A tryptophan, flanked along its helix by methionines and lysines, was the most distinctive residue of the site on the target, a DUF2383 domain-containing protein from Bacillota.

The target sequence was: MAHTDTVELLRECDAGTKMAVASIAEVLDKVHDAKLKNLLTESKEQHEKLGNAAHSQLKTLGSNEKDPSRIAKSMSWMKTNWKLGMNDTDGTVADLMTDGCNMGVKSLNKYLNQYGGADNTAKGICKELIFAEDHLRMDLREYL

The starting minibinder, of 63 residues, was: NRRRRRRYYIEVFLRHVAEFLEIVLEVIEERDDDDEDVEEEIRAAEEFLAEIIEEFLEFLRRQ

The predicted pose of the binder on its target:
């Protein structure tokens, strides 16, 4: 049903933005290059904006938010504490963030296809999020 | 002492890997049939674990 698809797509977008915001926040204090820190900060703000949009729509529909998965949260912790701890460089930050962007783009496109009955507002939020992930990935390339 | 430092790193790393694996096992036991997103997440966790173990071994060689 189109309502069900709308809710499920928004829940996945909400979870994705929460994960992205948390992941960026975990590494910001460890970034050395000011330009890299600025573009991660801008991306975090973009994800917060899109997450707020998804949250607002879910609230209107009387539905609950979705938290990021336990595996995703645990992997992020391990990456920050071990990978970044063992090699504290902006290259490592870029590598970790690029991995996150690739996973996000893949997942969001799968959801967009899976929940094809979703309304245009939900699909719009999802497409903007895919664009934001692709944009960040391209900006990270010079730091790899 | 280099030997004590390396043993300490190994003990802590293995503890965190075990904690991570406990989470992965819980997800495997709780998953729904046909949840491709969960299956892909499990594969990503396996790939990550293999990668971080290799990186940790290299880190130990430099210690």
């Amino acid at each position: 049903m189109a309502h069900t698809d709308t809710v499920e797509l928004l829940r996945e977008c909400d979870a994705g933005t929460k994960m992205a915001v948390a992941s960026i926040a975990e590494v910001l204090d460890k970034v050395h290059d000011a330009k890299l820190k600025n573009l991660l900060t801008e991306s975090k703000e973009q994800h917060e904006k899109l997450g707020n949009a998804a949250h607002s729509q879910l609230k209107t529909l009387g539905s609950n938010e979705k938290d990021p998965s336990r595996i995703a949260k645990s992997m992020s912790w391990m990456k920050t504490n071990w990978k970044l701890g063992m090699n504290d460089t902006d290259g490592t930050v870029a590598d970790l963030m690029t991995d996150g962007c690739n996973m996000g783009v893949k997942s969001l496109n799968k959801y967009l296809n899976q929940y094809g009955g979703a309304d245009n507002t939900a699909k719009g939020i999802c497409k903007e999020l895919i664009f934001a992930e692709d944009h960040l990935r391209m900006d990270l390339r010079e730091y790899l | 002492n280099r030997r004590r430092r390396r043993r300490y790193y190994i003990e802590v790393f293995l503890r965190h890997v075990a904690e991570f694996l406990e989470i992965v096992l819980e997800v495997i036991e709780e998953r729904d049939d046909d949840d491709e997103d969960v299956e892909e997440e499990i594969r990503a966790a396996e790939e990550f674990l293999a990668e971080i173990i290799e990186e940790f071994l290299e880190f130990l060689r430099r210690q």

That tryptophan, target Trp82, met both helices of the binder. Each design introduced mutations into the best binder so far, termed the parent sequence. All structures and binding outcomes described here were computed, and none was measured.

The first design combined p.Glu30Ile and p.Glu40Asp, and its predicted binding outlook was neutral. Isoleucine gave up the salt bridge to target Arg70, while the shorter aspartate lost those to target Lys106 and Lys110, only grazing the latter. These ion pairs appeared dispensable.

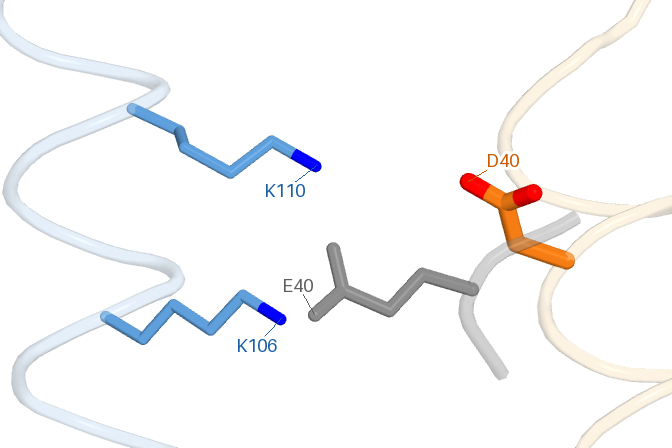
The p.Glu40Asp site beside target Lys106 and Lys110, with the old side chain gray, the new orange and target residues blue. Each close-up shows one of several predicted models, with close polar atoms joined by dashes; the discussion ignores those that don't recur across predictions.

With p.Phe59Leu in the second helix, the target was predicted to be engaged less well. Both side chains touched target Met86, but binder Glu51 lost its salt bridge to target Lys83. The larger ring may have helped seat this end of the helix.

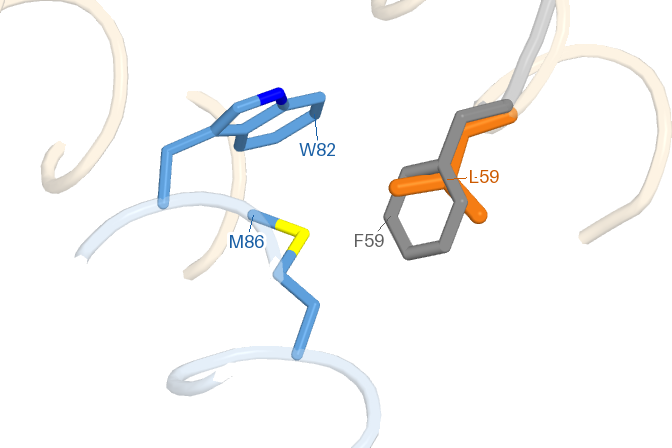
The p.Phe59Leu site with target Trp82 and Met86, the old binder superposed on the new pose.

The first-helix mutation p.Ile23Thr was expected to come out level with the parent sequence. The smaller, more polar threonine stayed against target Arg70 and released target Ile71 at no evident cost.

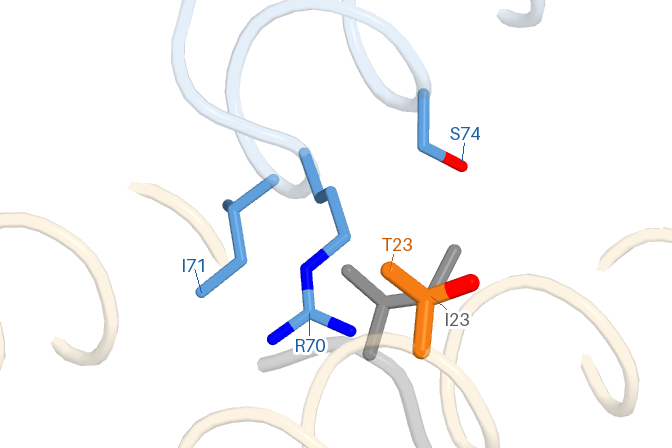
The p.Ile23Thr site with target Arg70, Ile71 and Ser74.

In the second helix, p.Glu41Gln made predicted binding no different. The amide preserved the hydrogen bond to target Ser69 and the contact with target Ile71, suggesting that neither needed a charge.

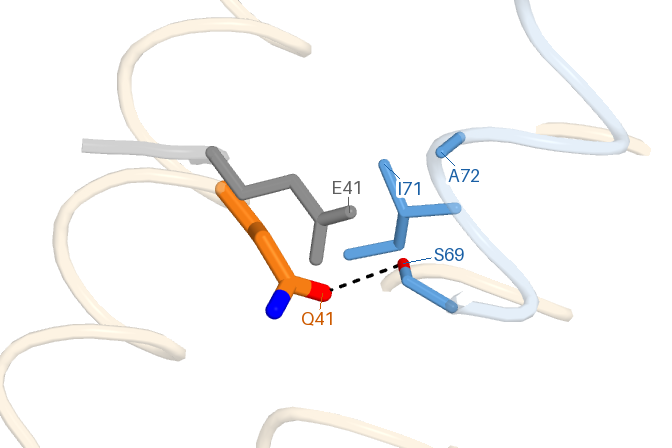
The p.Glu41Gln site with target Ser69, Ile71 and Ala72.

For p.Ile23Val with p.Glu40Arg, the computed change in binding was negligible. Valine still lay against target Arg70 and Ile71. The charge reversal abolished the salt bridges to target Lys106 and Lys110, again implying that they contributed little.

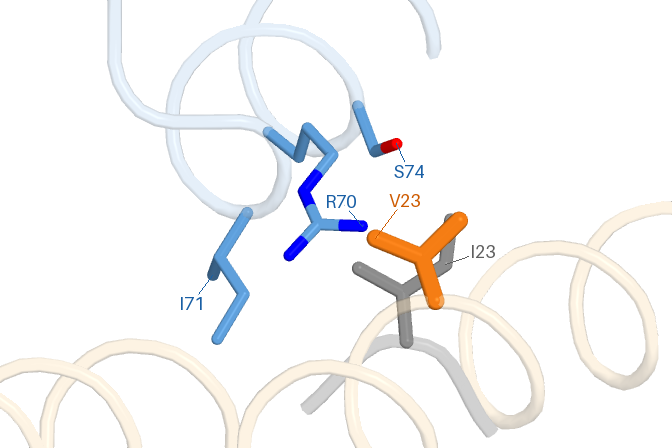
The p.Ile23Val site with target Arg70, Ile71 and Ser74.

The predicted outlook for p.Phe13Glu was negative. This first-helix phenylalanine had rested on target Trp82, and a carboxylate was presumably a poor substitute for its hydrophobic ring. The variant could not be placed reliably, so its contacts remained unknown.

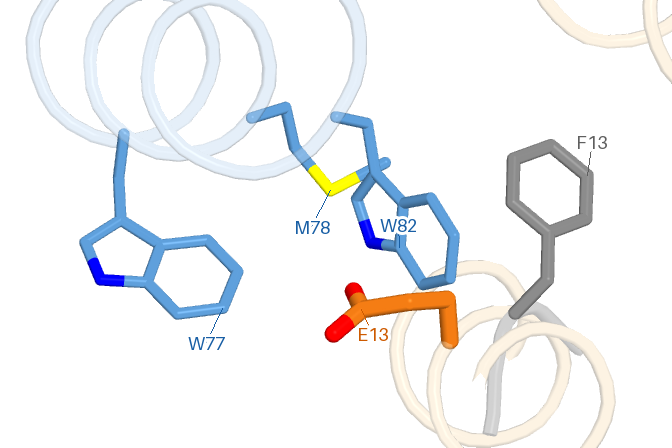
The p.Phe13Glu variant superposed on the earlier pose, with target Trp77, Met78 and Trp82.

Carrying p.Phe20Tyr and p.Phe48Thr, the binder was modelled to engage the target about as well as before. Threonine kept target Met75 but no longer reached Met78 or Lys79. Tyrosine retained target Ser74 and Met75 and added Met78, which binder Val17 and Leu49 also now touched, perhaps in compensation.

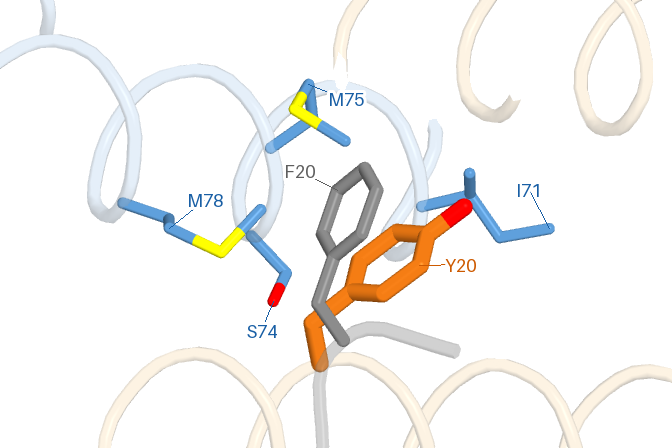
The p.Phe20Tyr site with target Ile71, Ser74, Met75 and Met78.

The pairing of p.Ile23Glu and p.Ile52Arg was predicted to finish level with the parent sequence. Glutamate formed a salt bridge with target Arg70, whereas arginine left target Trp82 and Lys83 and approached the like charge of Lys79. A gain and a loss may have cancelled.

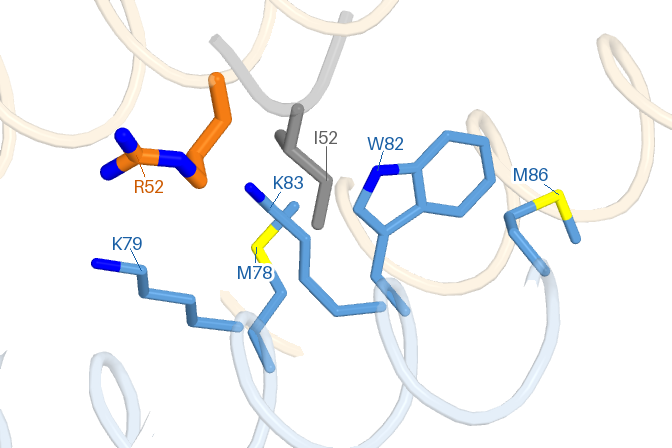
The p.Ile52Arg site with target Met78, Lys79, Trp82, Lys83 and Met86.

Together, p.Val12Met and p.His16Leu in the first helix made predicted binding stronger. Methionine reached target Gly85, where valine had touched Trp82. Leucine surrendered histidine's hydrogen bond to target Trp82 but nestled among Trp77, Met78, Asn81 and Trp82, and binder Tyr9, Phe13 and Glu19 gained contacts. Fuller coverage of this largely nonpolar patch was a plausible cause, although neither mutation could be credited alone. Both were carried into the new parent sequence.

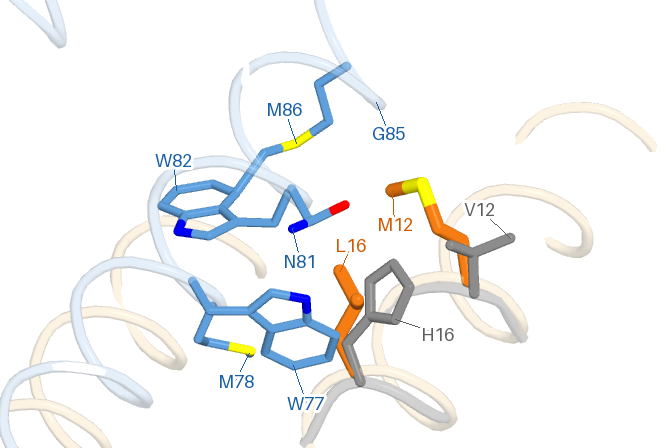
The p.Val12Met and p.His16Leu sites with target Trp77, Met78, Asn81, Trp82 and Gly85, the old binder superposed on the new pose.

For p.Ile52Glu, the computed change in binding was an increase. Isoleucine had offered only nonpolar contact to target Met78 and Trp82. Glutamate ran along target Met78 and Lys79 and hydrogen-bonded to Trp82, while binder Phe56 gained target Met86. Its methylene groups and polar tip probably suited this boundary between hydrophobic and charged surface. The mutation joined the parent sequence.

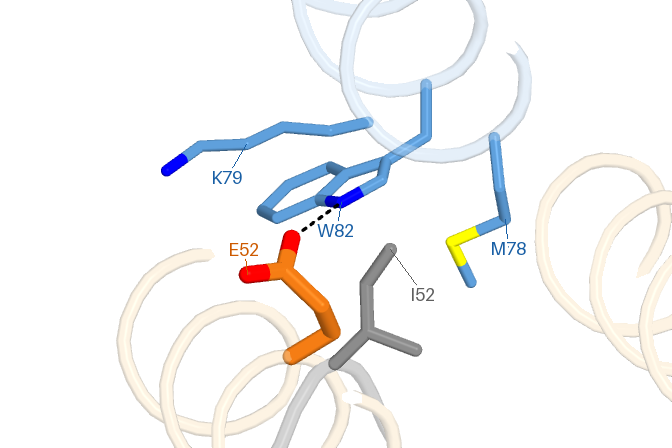
The p.Ile52Glu site with target Met78, Lys79 and Trp82.

The design bearing p.Glu52Trp and p.Phe56Ile had a strongly negative predicted outlook. Tryptophan forfeited the hydrogen bond to target Trp82, isoleucine fell short of target Met86, and binder Phe13 lost target Met78 and Trp82. The bulky indole may have disturbed neighbouring packing, but its effect was not isolated.

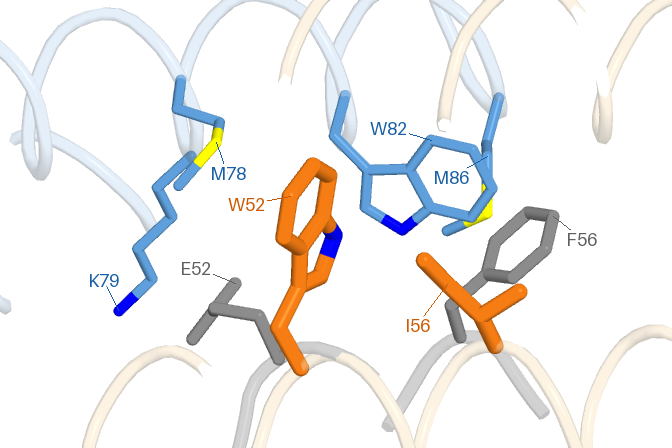
The p.Glu52Trp and p.Phe56Ile sites with target Met78, Lys79, Trp82 and Met86.

With p.Ile23Leu in place, modelled engagement matched that of the parent sequence. Leucine added target Ile71 to the existing Arg70 and Ser74 contacts, while binder Glu26 lost its salt bridge to target Arg70. The position again seemed permissive.

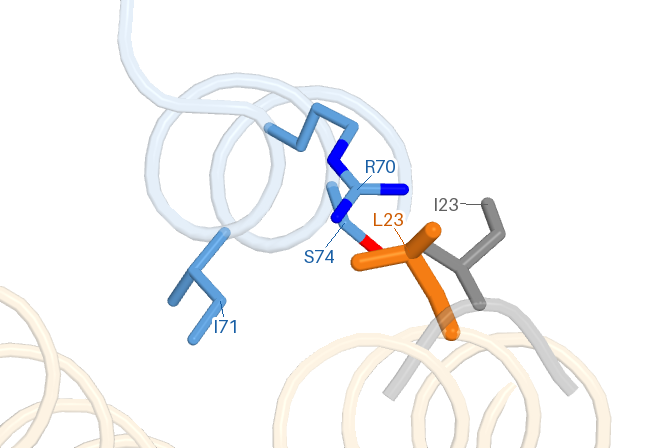
The p.Ile23Leu site with target Arg70, Ile71 and Ser74.

The combination of p.Glu52Ser and p.Phe56Ala was expected to keep pace with the parent sequence. Serine lacked the hydrogen bond to target Trp82 and only brushed Met78, while alanine kept target Trp82 but not Met86. Binder Tyr9 and Met12 now met target Trp82, possibly offsetting these losses. The hydrogen bond was evidently not essential in this setting.

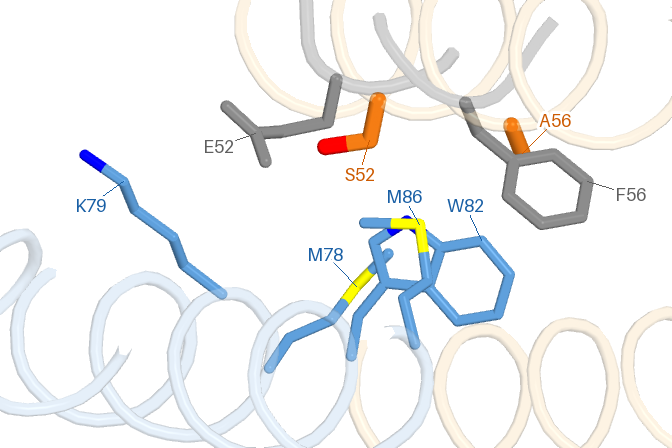
The p.Glu52Ser and p.Phe56Ala sites with target Met78, Lys79, Trp82 and Met86.

Introducing p.Phe20Val with p.Glu52Asp weakened predicted binding. Valine exchanged target Met75 for Met78, and the shorter aspartate traded the hydrogen bond to target Trp82 for a salt bridge with Lys79. Either the missing ring or the reduced reach could have been responsible.

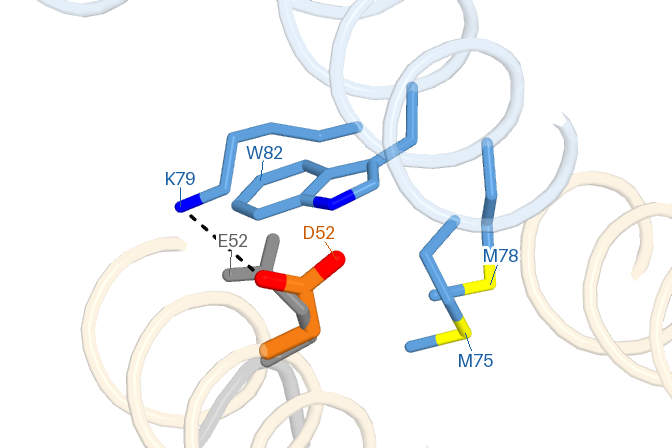
The p.Glu52Asp site with target Met75, Met78, Lys79 and Trp82.

For p.Glu52Leu alone, computed binding decreased. Like the original isoleucine, leucine touched target Met78 and Trp82 without a hydrogen bond, and binder Phe56 lost target Met86. This supported the inference that a purely hydrocarbon side chain fitted here less well than glutamate.

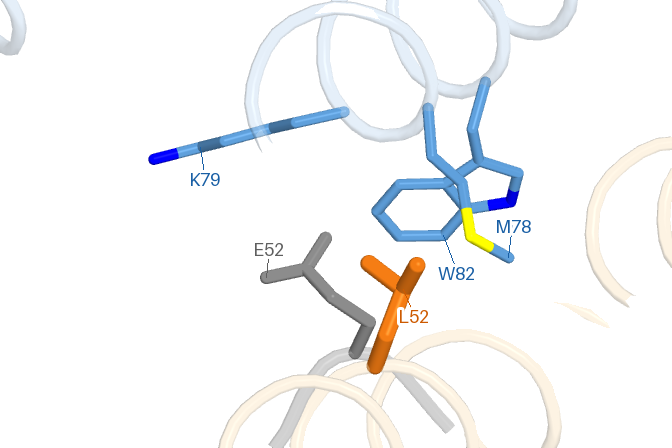
The p.Glu52Leu site with target Met78, Lys79 and Trp82.

The predicted outlook for p.Leu16Asn with p.Leu49Trp was sharply negative. Asparagine withdrew from target Trp77, Asn81 and Trp82 and met only Met78. Tryptophan also settled against target Met78, which its predecessor had scarcely reached, and binder Phe13 lost that contact. Both polarity in a hydrophobic patch and crowding were plausible causes.

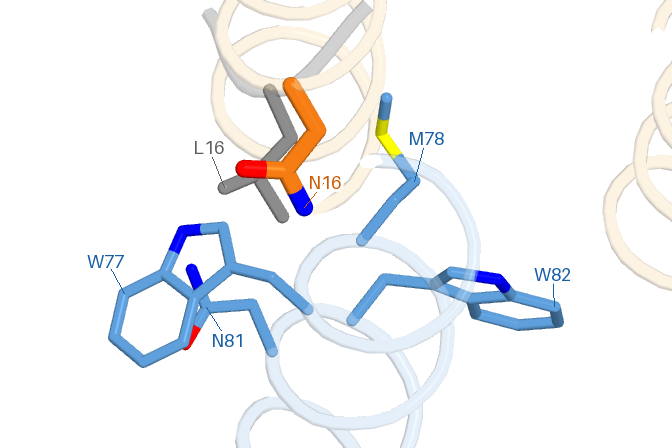
The p.Leu16Asn site with target Trp77, Met78, Asn81 and Trp82.

With p.Ile42Val, the target was predicted to be engaged equally well. Either side chain at this peripheral second-helix position merely skimmed target Ile71, leaving little to lose by removing a methyl group.

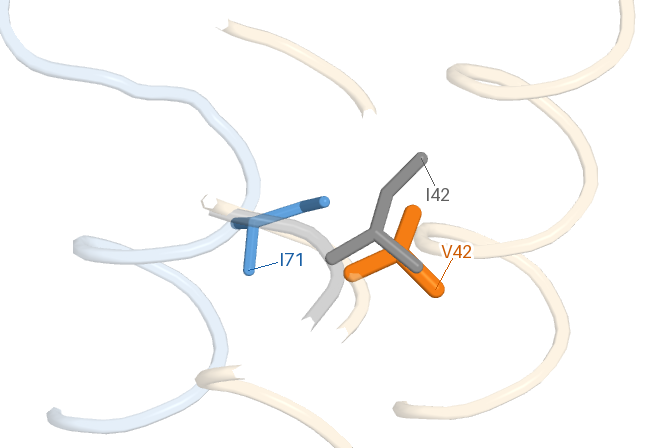
The p.Ile42Val site with target Ile71.

The p.Phe13Lys design was expected to fall far behind the parent sequence. Lysine still touched target Met78 and Trp82, but binder Glu52 lost its hydrogen bond, and both it and binder Phe48 parted from target Lys79. Taken with the earlier glutamate, this suggested that position 13 tolerated neither charge.

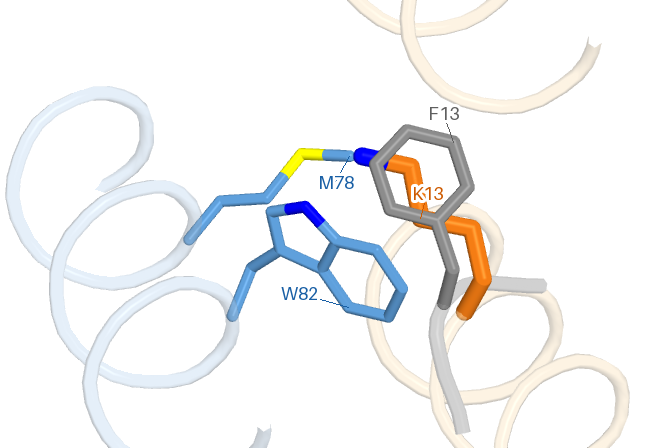
The p.Phe13Lys site with target Met78 and Trp82.

Combining p.Glu55Gln and p.Phe59Tyr left predicted binding essentially unchanged. Glutamine replaced the salt bridge to target Lys83 with a hydrogen bond. Tyrosine kept target Met86 and added Trp82, consistent with an aromatic ring serving better here than leucine had.

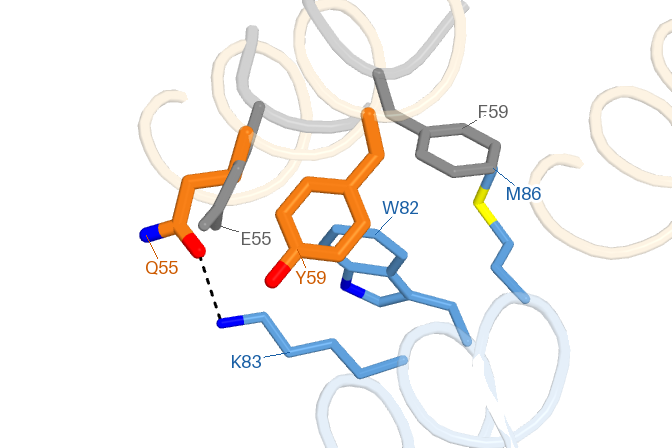
The p.Glu55Gln and p.Phe59Tyr sites with target Trp82, Lys83 and Met86.

The best design overall carried p.Val12Met, p.His16Leu and p.Ile52Glu. It was predicted to bind far better than the starting minibinder, through a confidently modelled interface.

Its sequence was: NRRRRRRYYIEMFLRLVAEFLEIVLEVIEERDDDDEDVEEEIRAAEEFLAEEIEEFLEFLRRQ

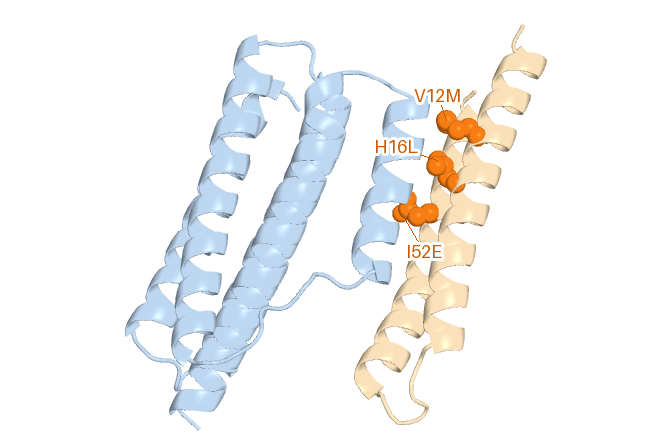
The final complex, with the target pale blue, the binder pale orange and the mutated side chains as orange spheres.

The predictions favored a binder that surrounded target Trp82, and nearby Trp77, Met78 and Met86, with mostly hydrophobic side chains. On the binder, this meant phenylalanine at position 13, leucine at 16 together with methionine at 12, and an aromatic ring at 59. At position 52, a glutamate able to hydrogen-bond to target Trp82 was preferred to isoleucine or leucine, although serine was tolerated alongside alanine at 56. Binder Phe20 and Phe48 covered target Met75 but could be replaced jointly by tyrosine and threonine. Positions 23, 30, 40, 41 and 42 accepted every substitution tried, without predicted benefit. The changes to avoid were a charge at 13, leucine at 52 or 59, and three pairings: tryptophan at 52 with isoleucine at 56, asparagine at 16 with tryptophan at 49, and, less severely, valine at 20 with aspartate at 52.